User: The target is ArcR, a probable HTH-type transcriptional regulator from Halobacterium salinarum.

Target sequence: MDPEAANNGEPRRITSVLNAVEIIDAIKEHRGITLQELTTELDLTKATIHTYMATLRQVGIVEQDGDGTYQLGDWFVPVSNYARNSTDLYRLGREEIDKLATQTRHTAHLVTESDGRQIVLYESMGEESVTTEYHLRMRETPRKLHTSAAGKSILAFLPEGRRETLISEIEFGTESSTPIGSPDALREQLATVRDQGYAINDEEEIHGIRSIGAPIRGRTEDVAGAVSVTAPKTRLQNAEFAGEVPALVMEAANIIEVRLETA

Starting minibinder: SDPETLEEIRELFNEATELMQEAHELYQKGDLESVRRLEREMLRLIMRMRELVRRLIEDSGNPELVYQASDLFREMAAIARELPRLVH

Computed backbone of the complex, before any changes:
């Protein structure tokens, strides 16, 4: 935390709130954490962390298992539901996602962007949907936009200045599930997305999984979110998916755009 | 203007209908490679239609015109979905 923030005319930051957030993040990231592990992760004494945990337990933000492991409490369930259900994108888009899942028979997602990361607002599963452990983890962690079809759709249609800023923050060539090796390679993909109106993720995130996404654009040059369909490669490989699914995804995105602008 | 944009939308819808007719004719001749090419052209028309509808929305257009445009887009998308069925 930078104490100089208070000298820029901005309100002072409250350290205890920031520490509580760091504790919550650590619990989520480790999928449960002990007091000892927290002392390793945070620059706080064991006694100080214990005091935070006592307070967080009292309000229901944290729970403790019988073996002493701390978990996130049920307090987050109604709070997250309220936050999601209060957005116009969710309220006006969720029915179109249900229709898309039914029409494609696969998993459909409604995605929003926050601070350069994608957040799944709603998921609907069609009759042939397959859910993996990876899909469950994707919903729990905001991820950078370049990693998915929905995210690339958003990134491609963001204002140029913001798009370039986000690209500059990507560490290319580090792990994991993207073959995109450089900023120029990403820019080339994004130009294709802008030209055709939709994005494809072809096993770039998970081996054997494909997705197709389209942006939901806002009133100005901003992007409200994206729509996507995801399925195993074996069910999204034929030319029907090259033509039918992109049309369905763009149709859903368009309907949501109209609802957002006329509501 | 909004009436001109709506007319462009109607012209695009007509193009999509003609493209689908051409696809049927090529399918009857067994030229599936050309039908697959028309599939991608149809998606480009869909994208162009989206841009025109967005233009109508952004110009603070008459809500009734926006609803008419959205209905045409939905019809066009339905046509576009039939094209893959010719090659699958």
């Amino acid at each position: 935390m930078d104490p100089e923030a208070a000298n820029n005319g901005e309100p002072r930051r409250i350290t205890s709130v920031l520490n509580a957030v760091e504790i919550i993040d650590a619990i989520k990231e480790h999928r449960g954490i002990t007091l000892q592990e927290l002392t390793t992760e945070l620059d706080l004494t064991k006694a100080t962390i214990h005091t935070y945990m006592a307070t967080l337990r009292q309000v229901g933000i944290v729970e403790q298992d019988g073996d002493g492991t701390y978990q996130l409490g049920d307090w987050f369930v109604p709070v997250s539901n309220y936050a999601r259900n209060s957005t116009d994108l969710y309220r006006l888009g969720r029915e179109e996602i249900d229709k898309l899942a039914t029409q494609t028979r696969h998993t459909a997602h409604l995605v929003t962007e926050s601070d350069g990361r994608q957040i799944v607002l709603y998921e609907s599963m069609g009759e042939e949907s397959v859910t993996t452990e990876y899909h469950l983890r994707m919903r729990e962690t905001p991820r950078k936009l370049h990693t998915s079809a929905a995210g690339k759709s958003i990134l491609a249609f963001l204002p140029e200045g913001r798009r370039e800023t986000l690209i500059s923050e990507i560490e290319f060539g580090t792990e994991s599930s993207t073959p995109i090796g450089s900023p120029d390679a990403l820019r080339e993909q994004l130009a294709t997305v802008r030209d055709q109106g939709y994005a494809i993720n072809d096993e770039e995130e998970i081996h054997g999984i494909r997705s197709i996404g389209a942006p939901i654009r806002g009133r100005t040059e901003d992007v409200a979110g994206a729509v996507s369909v995801t399925a195993p490669k074996t069910r999204l490989q034929n030319a029907e998916f090259a033509g039918e699914v992109p049309a369905l995804v763009m149709e859903a995105a368009n309907i949501i755009e109209v609802r957002l602008e006329t509501a | 203007s909004d009436p001109e944009t709506l007319e462009e939308i109607r012209e695009l819808f007509n193009e999509a209908t003609e493209l689908m007719q051409e696809a049927h004719e090529l399918y009857q001749k067994g030229d599936l490679e050309s039908v697959r090419r028309l599939e991608r052209e149809m998606l480009r028309l869909i994208m162009r239609m989206r841009e025109l509808v967005r233009r109508l929305i952004e110009d603070s257009g008459n809500p009734e015109l926006v609803y008419q445009a959205s209905d045409l887009f939905r019809e066009m998308a339905a046509i576009a979905r039939e094209l893959p069925r010719l090659v699958h």

Expert: Every structure here, and every gain, loss or tie, is computed rather than measured.

User: The binder's Arg36, in helix 2, has no lasting contact with the target. Is complex formation favoured or disfavoured by methionine in place of Arg36?

Expert: Disfavoured, in the prediction, so the start remains the running best. No reliable bound arrangement emerges, and the contacts don't explain why.

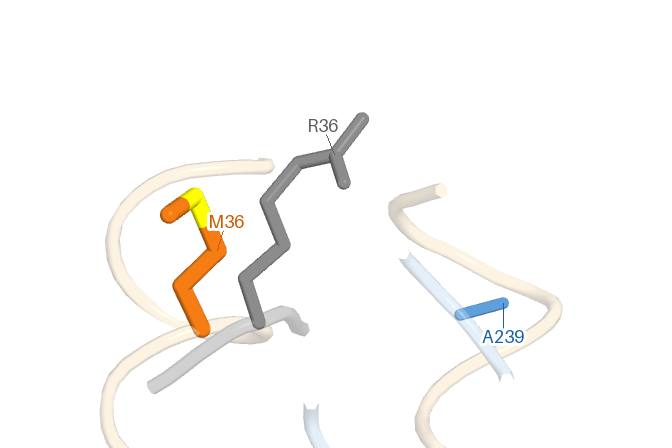
Methionine in place of Arg36, shown with target Ala239, with the old side chain gray, the new one orange and target residues blue. Each close-up shows one of several predicted models, with close polar atoms joined by dashes; the text counts only contacts that most of the models share.

User: Met47, in helix 2, rests against target Gln196 and Gly197. Does a design with tryptophan in place of Met47 outperform the running best at binding?

Expert: Yes, by a wide predicted margin, and it becomes the running best. Trp47 keeps both contacts, reaches target Phe157 and Arg217, and hydrogen-bonds to the target backbone at Arg194 and Asp195. The large ring probably covers more surface while supplying a hydrogen-bond donor that methionine's side chain lacks.

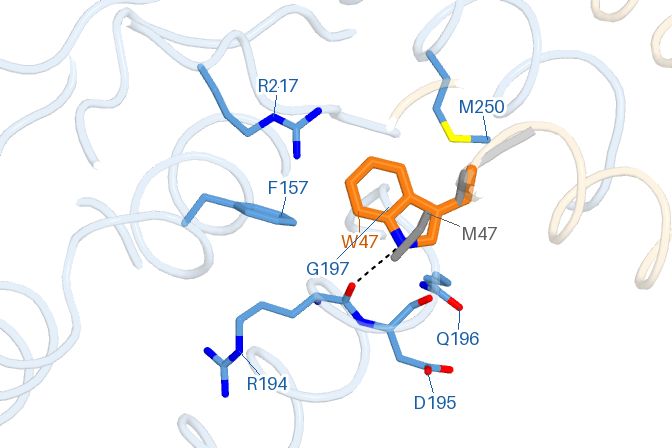
Tryptophan in place of Met47, with target Phe157, Arg194, Asp195, Gln196, Gly197 and Arg217.

User: Binder Arg50 forms a salt bridge with target Glu257, hydrogen-bonds to the backbone of target Pro215 and lies against target Met250, Ala253 and Asn254. Does glutamate in place of Arg50 improve recognition?

Expert: No, predicted recognition worsens sharply, and Arg50 stays. The binder can no longer be placed with confidence. Glutamate likely forfeits both polar interactions and repels target Glu257.

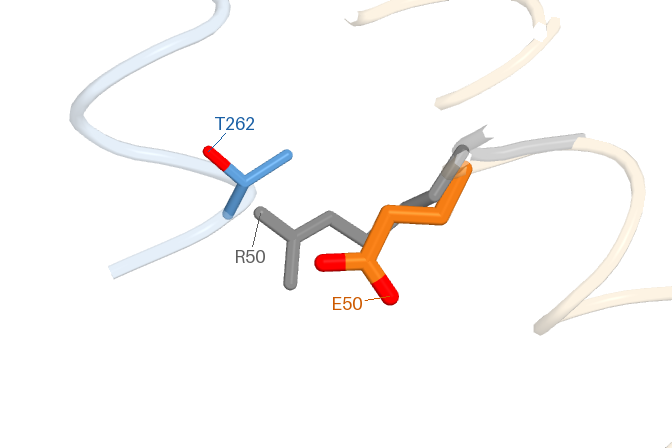
Glutamate in place of Arg50, with the earlier binder overlaid on the new pose and target Thr262 drawn.

User: Glu39, in helix 2, touches target Gly243. Is complex formation favoured or disfavoured by leucine in place of Glu39?

Expert: Neither; predicted formation is about the same, so the mutation is not kept. Leu39 touches the same glycine. Elsewhere, binder Ile46 meets target Ala247 and binder Tyr67 meets target Thr262, while binder Trp47 loses target Arg217, changes that may offset one another.

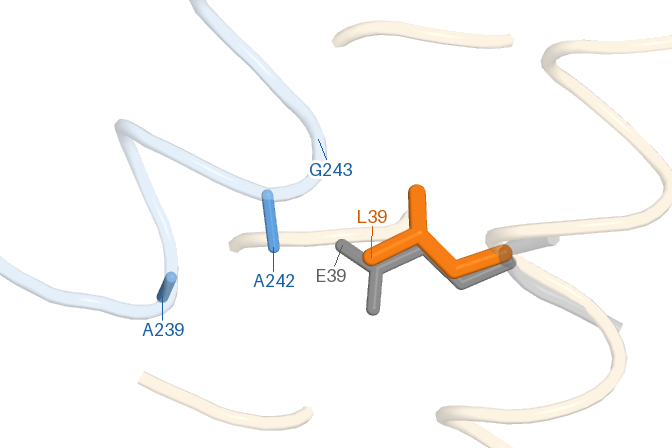
Leucine in place of Glu39, with target Ala239, Ala242 and Gly243.

User: At that same spot beside target Gly243, does isoleucine in place of Glu39 outperform the running best?

Expert: Yes, it is predicted to, and it is carried forward. Ile39 only grazes target Ala242 and Gly243, but binder Leu43 gains contact with target Met250. Since leucine makes no clear difference, hydrophobicity alone is an unlikely explanation; isoleucine's shape may adjust the neighbouring packing.

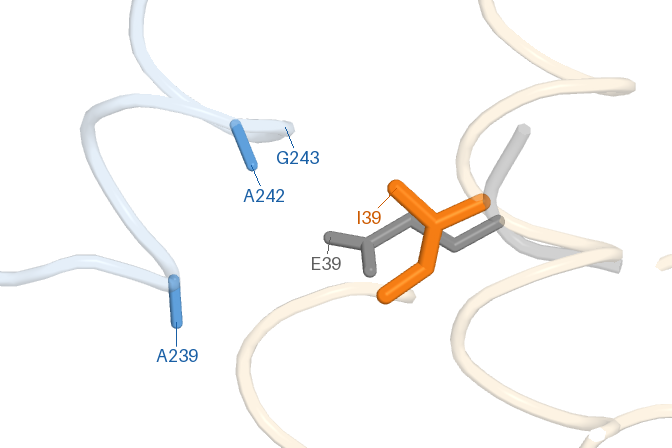
Isoleucine in place of Glu39, with target Ala239, Ala242 and Gly243.

User: Val53, in helix 2, lightly brushes target Asn254 and Val258. Does tryptophan in place of Val53 improve recognition?

Expert: No, computed recognition is much worse, so Val53 stays. Trp53 presses against both residues, and binder Arg44 gains a backbone hydrogen bond at target Asp195. However, binder Trp47 and Ile57 lose target Arg217 and Glu261, respectively. The bulky ring probably shifts the helix out of its earlier fit.

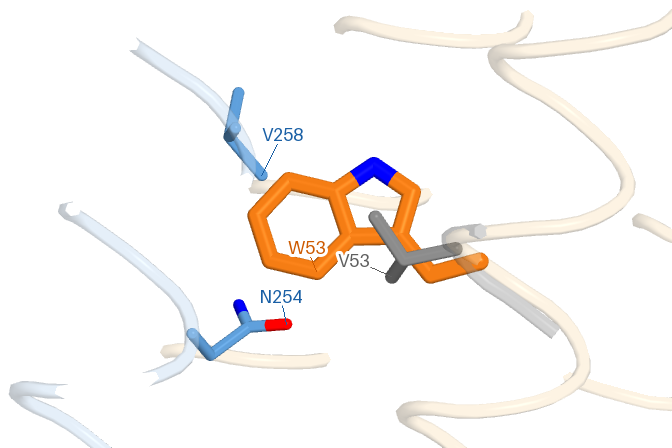
Tryptophan in place of Val53, with target Asn254 and Val258.

User: Phe73, in binder helix 3, lies against target Glu251 and Asn254. Is complex formation favoured or disfavoured by aspartate in place of Phe73?

Expert: Strongly disfavoured in the prediction, and the design is dropped. It has no dependable placement on the target. Aspartate likely removes packing surface while bringing a negative charge close to target Glu251.

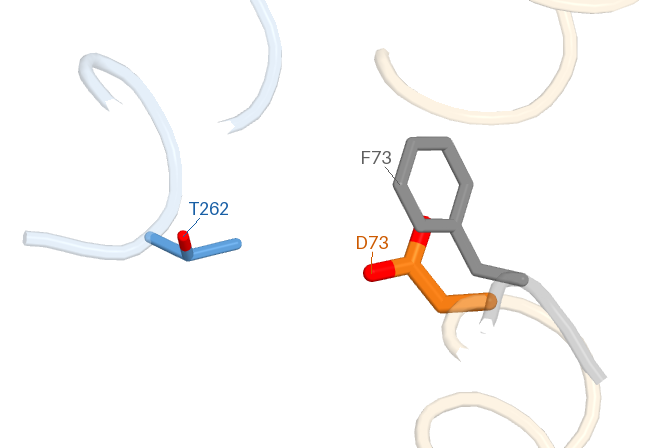
Aspartate in place of Phe73, with the earlier binder overlaid on the new pose and target Thr262 drawn.

User: Facing those same residues, target Glu251 and Asn254, does leucine in place of Phe73 outperform the running best?

Expert: Yes, modelled binding improves, making this the running best. Leu73 keeps both contacts. Binder Ser70 gains a hydrogen bond to target Asn254, and binder Ile46 and Tyr67 reach target Ala247 and Val258, respectively, although binder Arg81 loses its salt bridge with target Glu251. A smaller hydrophobic side chain may let the helices settle together.

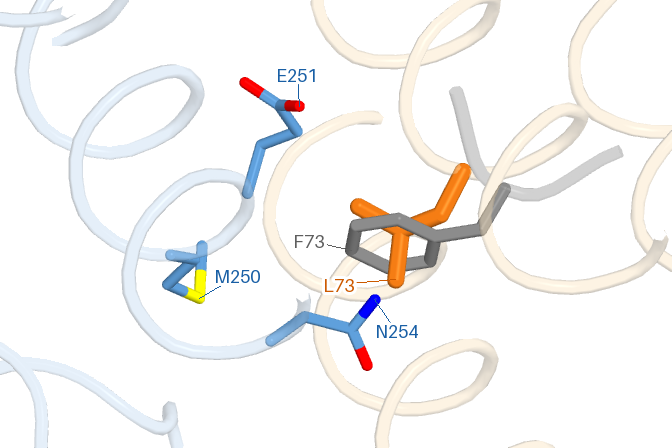
Leucine in place of Phe73, with target Met250, Glu251 and Asn254.

User: Further along helix 3, Arg81 hydrogen-bonds to the backbone of target Gln103 and forms a salt bridge with target Glu244. Binder Pro84 touches target Ala239 and Gly243. Does asparagine in place of Arg81, with tyrosine in place of Pro84, improve recognition?

Expert: No, predicted recognition falls steeply, and neither is kept. No convincing complex emerges. Short, neutral asparagine probably cannot replace arginine's interactions, but the two mutations' effects cannot be separated.

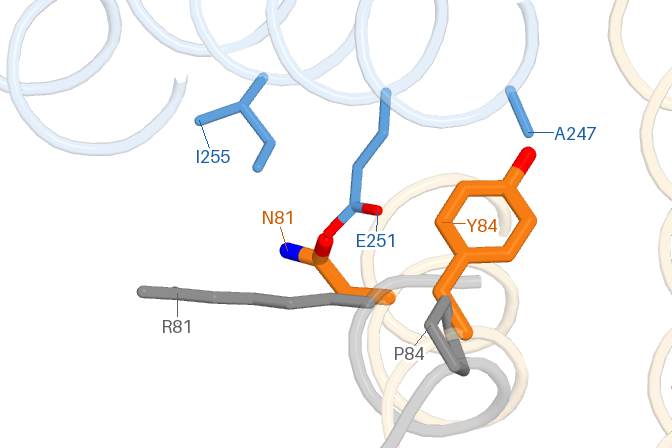
Asparagine and tyrosine in place of Arg81 and Pro84, with the earlier binder overlaid on the new pose and target Ala247, Glu251 and Ile255 drawn.

User: Ile46, in helix 2, sits against target Ala247 and Met250, and binder Pro84 against target Ala239 and Gly243. Is complex formation favoured or disfavoured by phenylalanine in place of Ile46 plus valine in place of Pro84?

Expert: It is predicted to be heavily disfavoured, so the running best stands. Phe46 adds target Glu251 and Val84 adds target Glu244, yet binder Leu43 loses target Met250, and binder Ala77 loses target Ala247 and Glu251. The ring may wedge the surfaces apart, though valine could contribute.

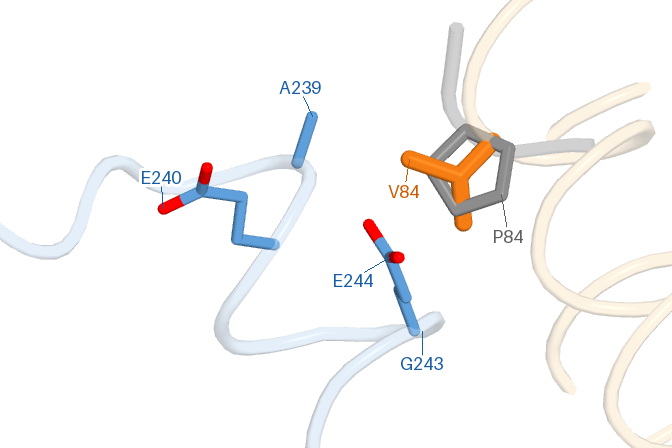
Valine in place of Pro84, with target Ala239, Glu240, Gly243 and Glu244.

User: Ala78, in helix 3, makes no consistent target contact, while Pro84 still meets target Ala239 and Gly243. Does glutamine in place of Ala78, with threonine in place of Pro84, outperform the running best?

Expert: Yes, expected binding improves, and both carry forward. Gln78 skims target Gln103 and Leu248. Thr84 touches target Ala239, Glu240 and Glu244 and hydrogen-bonds to the last one's backbone, while binder Arg81 loses its salt bridge there. The new hydrogen bond may help, but neither mutation is tested alone.

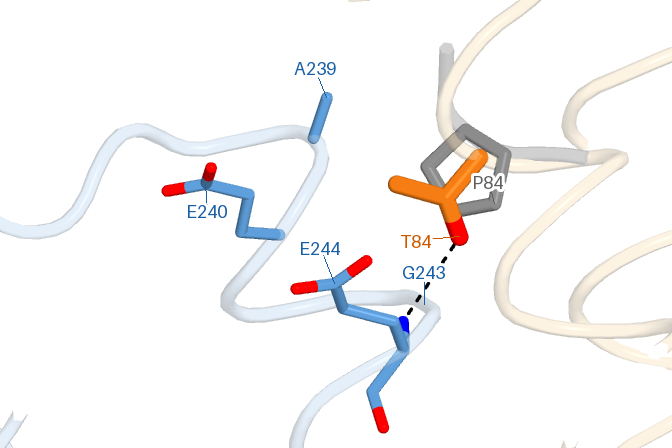
Threonine in place of Pro84, with target Ala239, Glu240, Gly243 and Glu244.

User: Binder Ile46 still rests on target Ala247 and Met250. Does glutamine in place of Ile46 improve recognition?

Expert: No, modelled recognition worsens greatly, and Ile46 stays. Gln46 makes only glancing contact with target Ala247, Met250, Glu251 and Asn254. Despite some gains elsewhere, binder Leu43 and Arg50 both lose target Met250, and Leu43 also loses target Pro246. A polar amide probably suits this hydrophobic patch poorly.

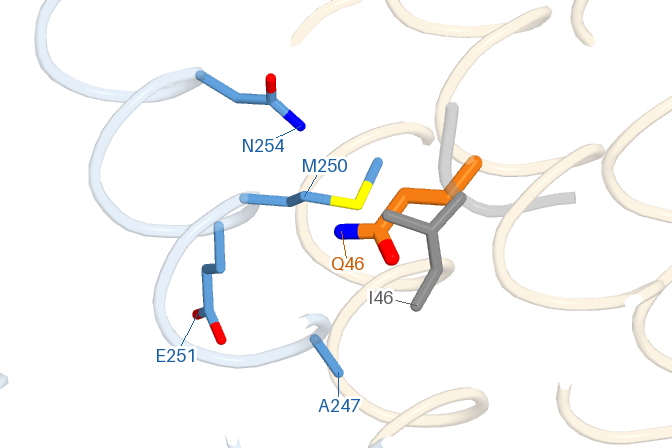
Glutamine in place of Ile46, with target Ala247, Met250, Glu251 and Asn254.

User: Ile57, in helix 2, touches target Val258 and Glu261, and binder Thr84 bonds to the backbone of target Glu244. Is complex formation favoured or disfavoured by methionine in place of both Ile57 and Thr84?

Expert: Neither; computed formation is essentially unchanged, and the running best stands. Met57 keeps the same partners, while Met84 lies against target Ala239, Gly243 and Glu244 without the hydrogen bond. Binder Tyr67 gains a hydrogen bond to target Thr262, and binder Arg54 loses a salt bridge with target Glu257. Gains and losses plausibly balance.

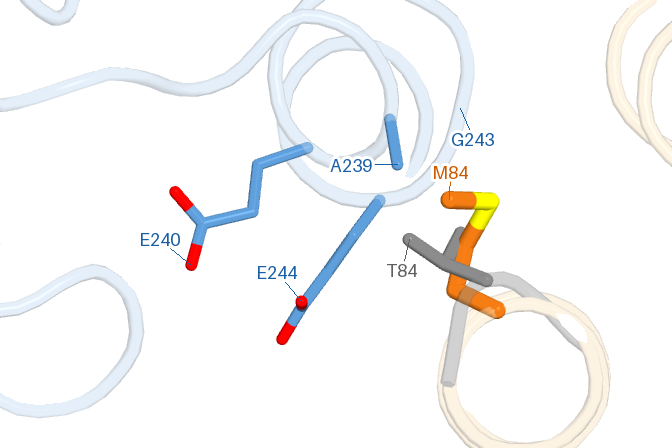
Methionine in place of Thr84, with target Ala239, Glu240, Gly243 and Glu244.

User: Binder Arg81 contacts target Gln103, Glu244 and Leu248, and binder Thr84 contacts target Ala239, Glu240 and Glu244. Does lysine in place of Arg81, with tyrosine in place of Thr84, outperform the running best?

Expert: No, they are predicted to perform alike, so neither mutation is kept. Lys81 touches only target Glu244, and Tyr84 touches target Ala242 and Glu244. Both backbone hydrogen bonds disappear, but a new salt bridge from binder Arg85 to target Glu244 may compensate.

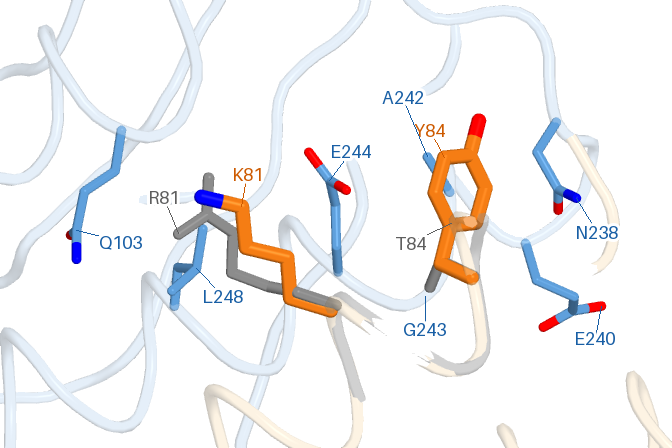
Lysine and tyrosine in place of Arg81 and Thr84, with target Gln103, Glu240, Ala242, Glu244 and Leu248.

User: Which design is best overall?

Expert: The one carrying Ile39, Trp47, Leu73, Gln78 and Thr84, which is predicted to bind far better than the start.

Its sequence: SDPETLEEIRELFNEATELMQEAHELYQKGDLESVRRLIREMLRLIWRMRELVRRLIEDSGNPELVYQASDLLREMAQIARELTRLVH

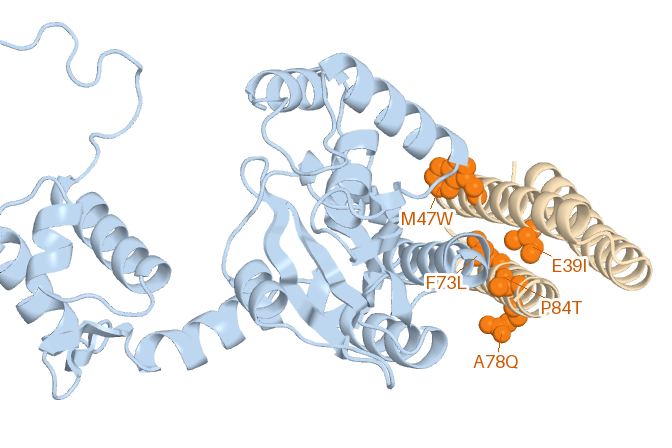
The whole final complex, with the target pale blue, the binder pale orange and side chains that differ from the start as orange spheres.

User: What does this target want from a binder?

Expert: The predictions favour two binder helices lying along the target helix from Ala239 to Thr262. On binder helix 2, they favour tryptophan at 47, for broad packing and backbone hydrogen bonds, and arginine at 50, facing target Glu257. Aliphatic Leu43 and Ile46 cover the patch around target Ala247 and Met250, and isoleucine at 39 helps at the edge.

On binder helix 3, they favour leucine over phenylalanine at 73, and Gln78 with Thr84 as a pair. Position 84 accepts varied side chains in some combinations, while 81 may need a long, positive one.

They argue against negative charge at binder positions 50 and 73, a polar amide at 46, methionine at 36, and a bulky ring at 53 or possibly 46, where added local contact comes with lost packing elsewhere.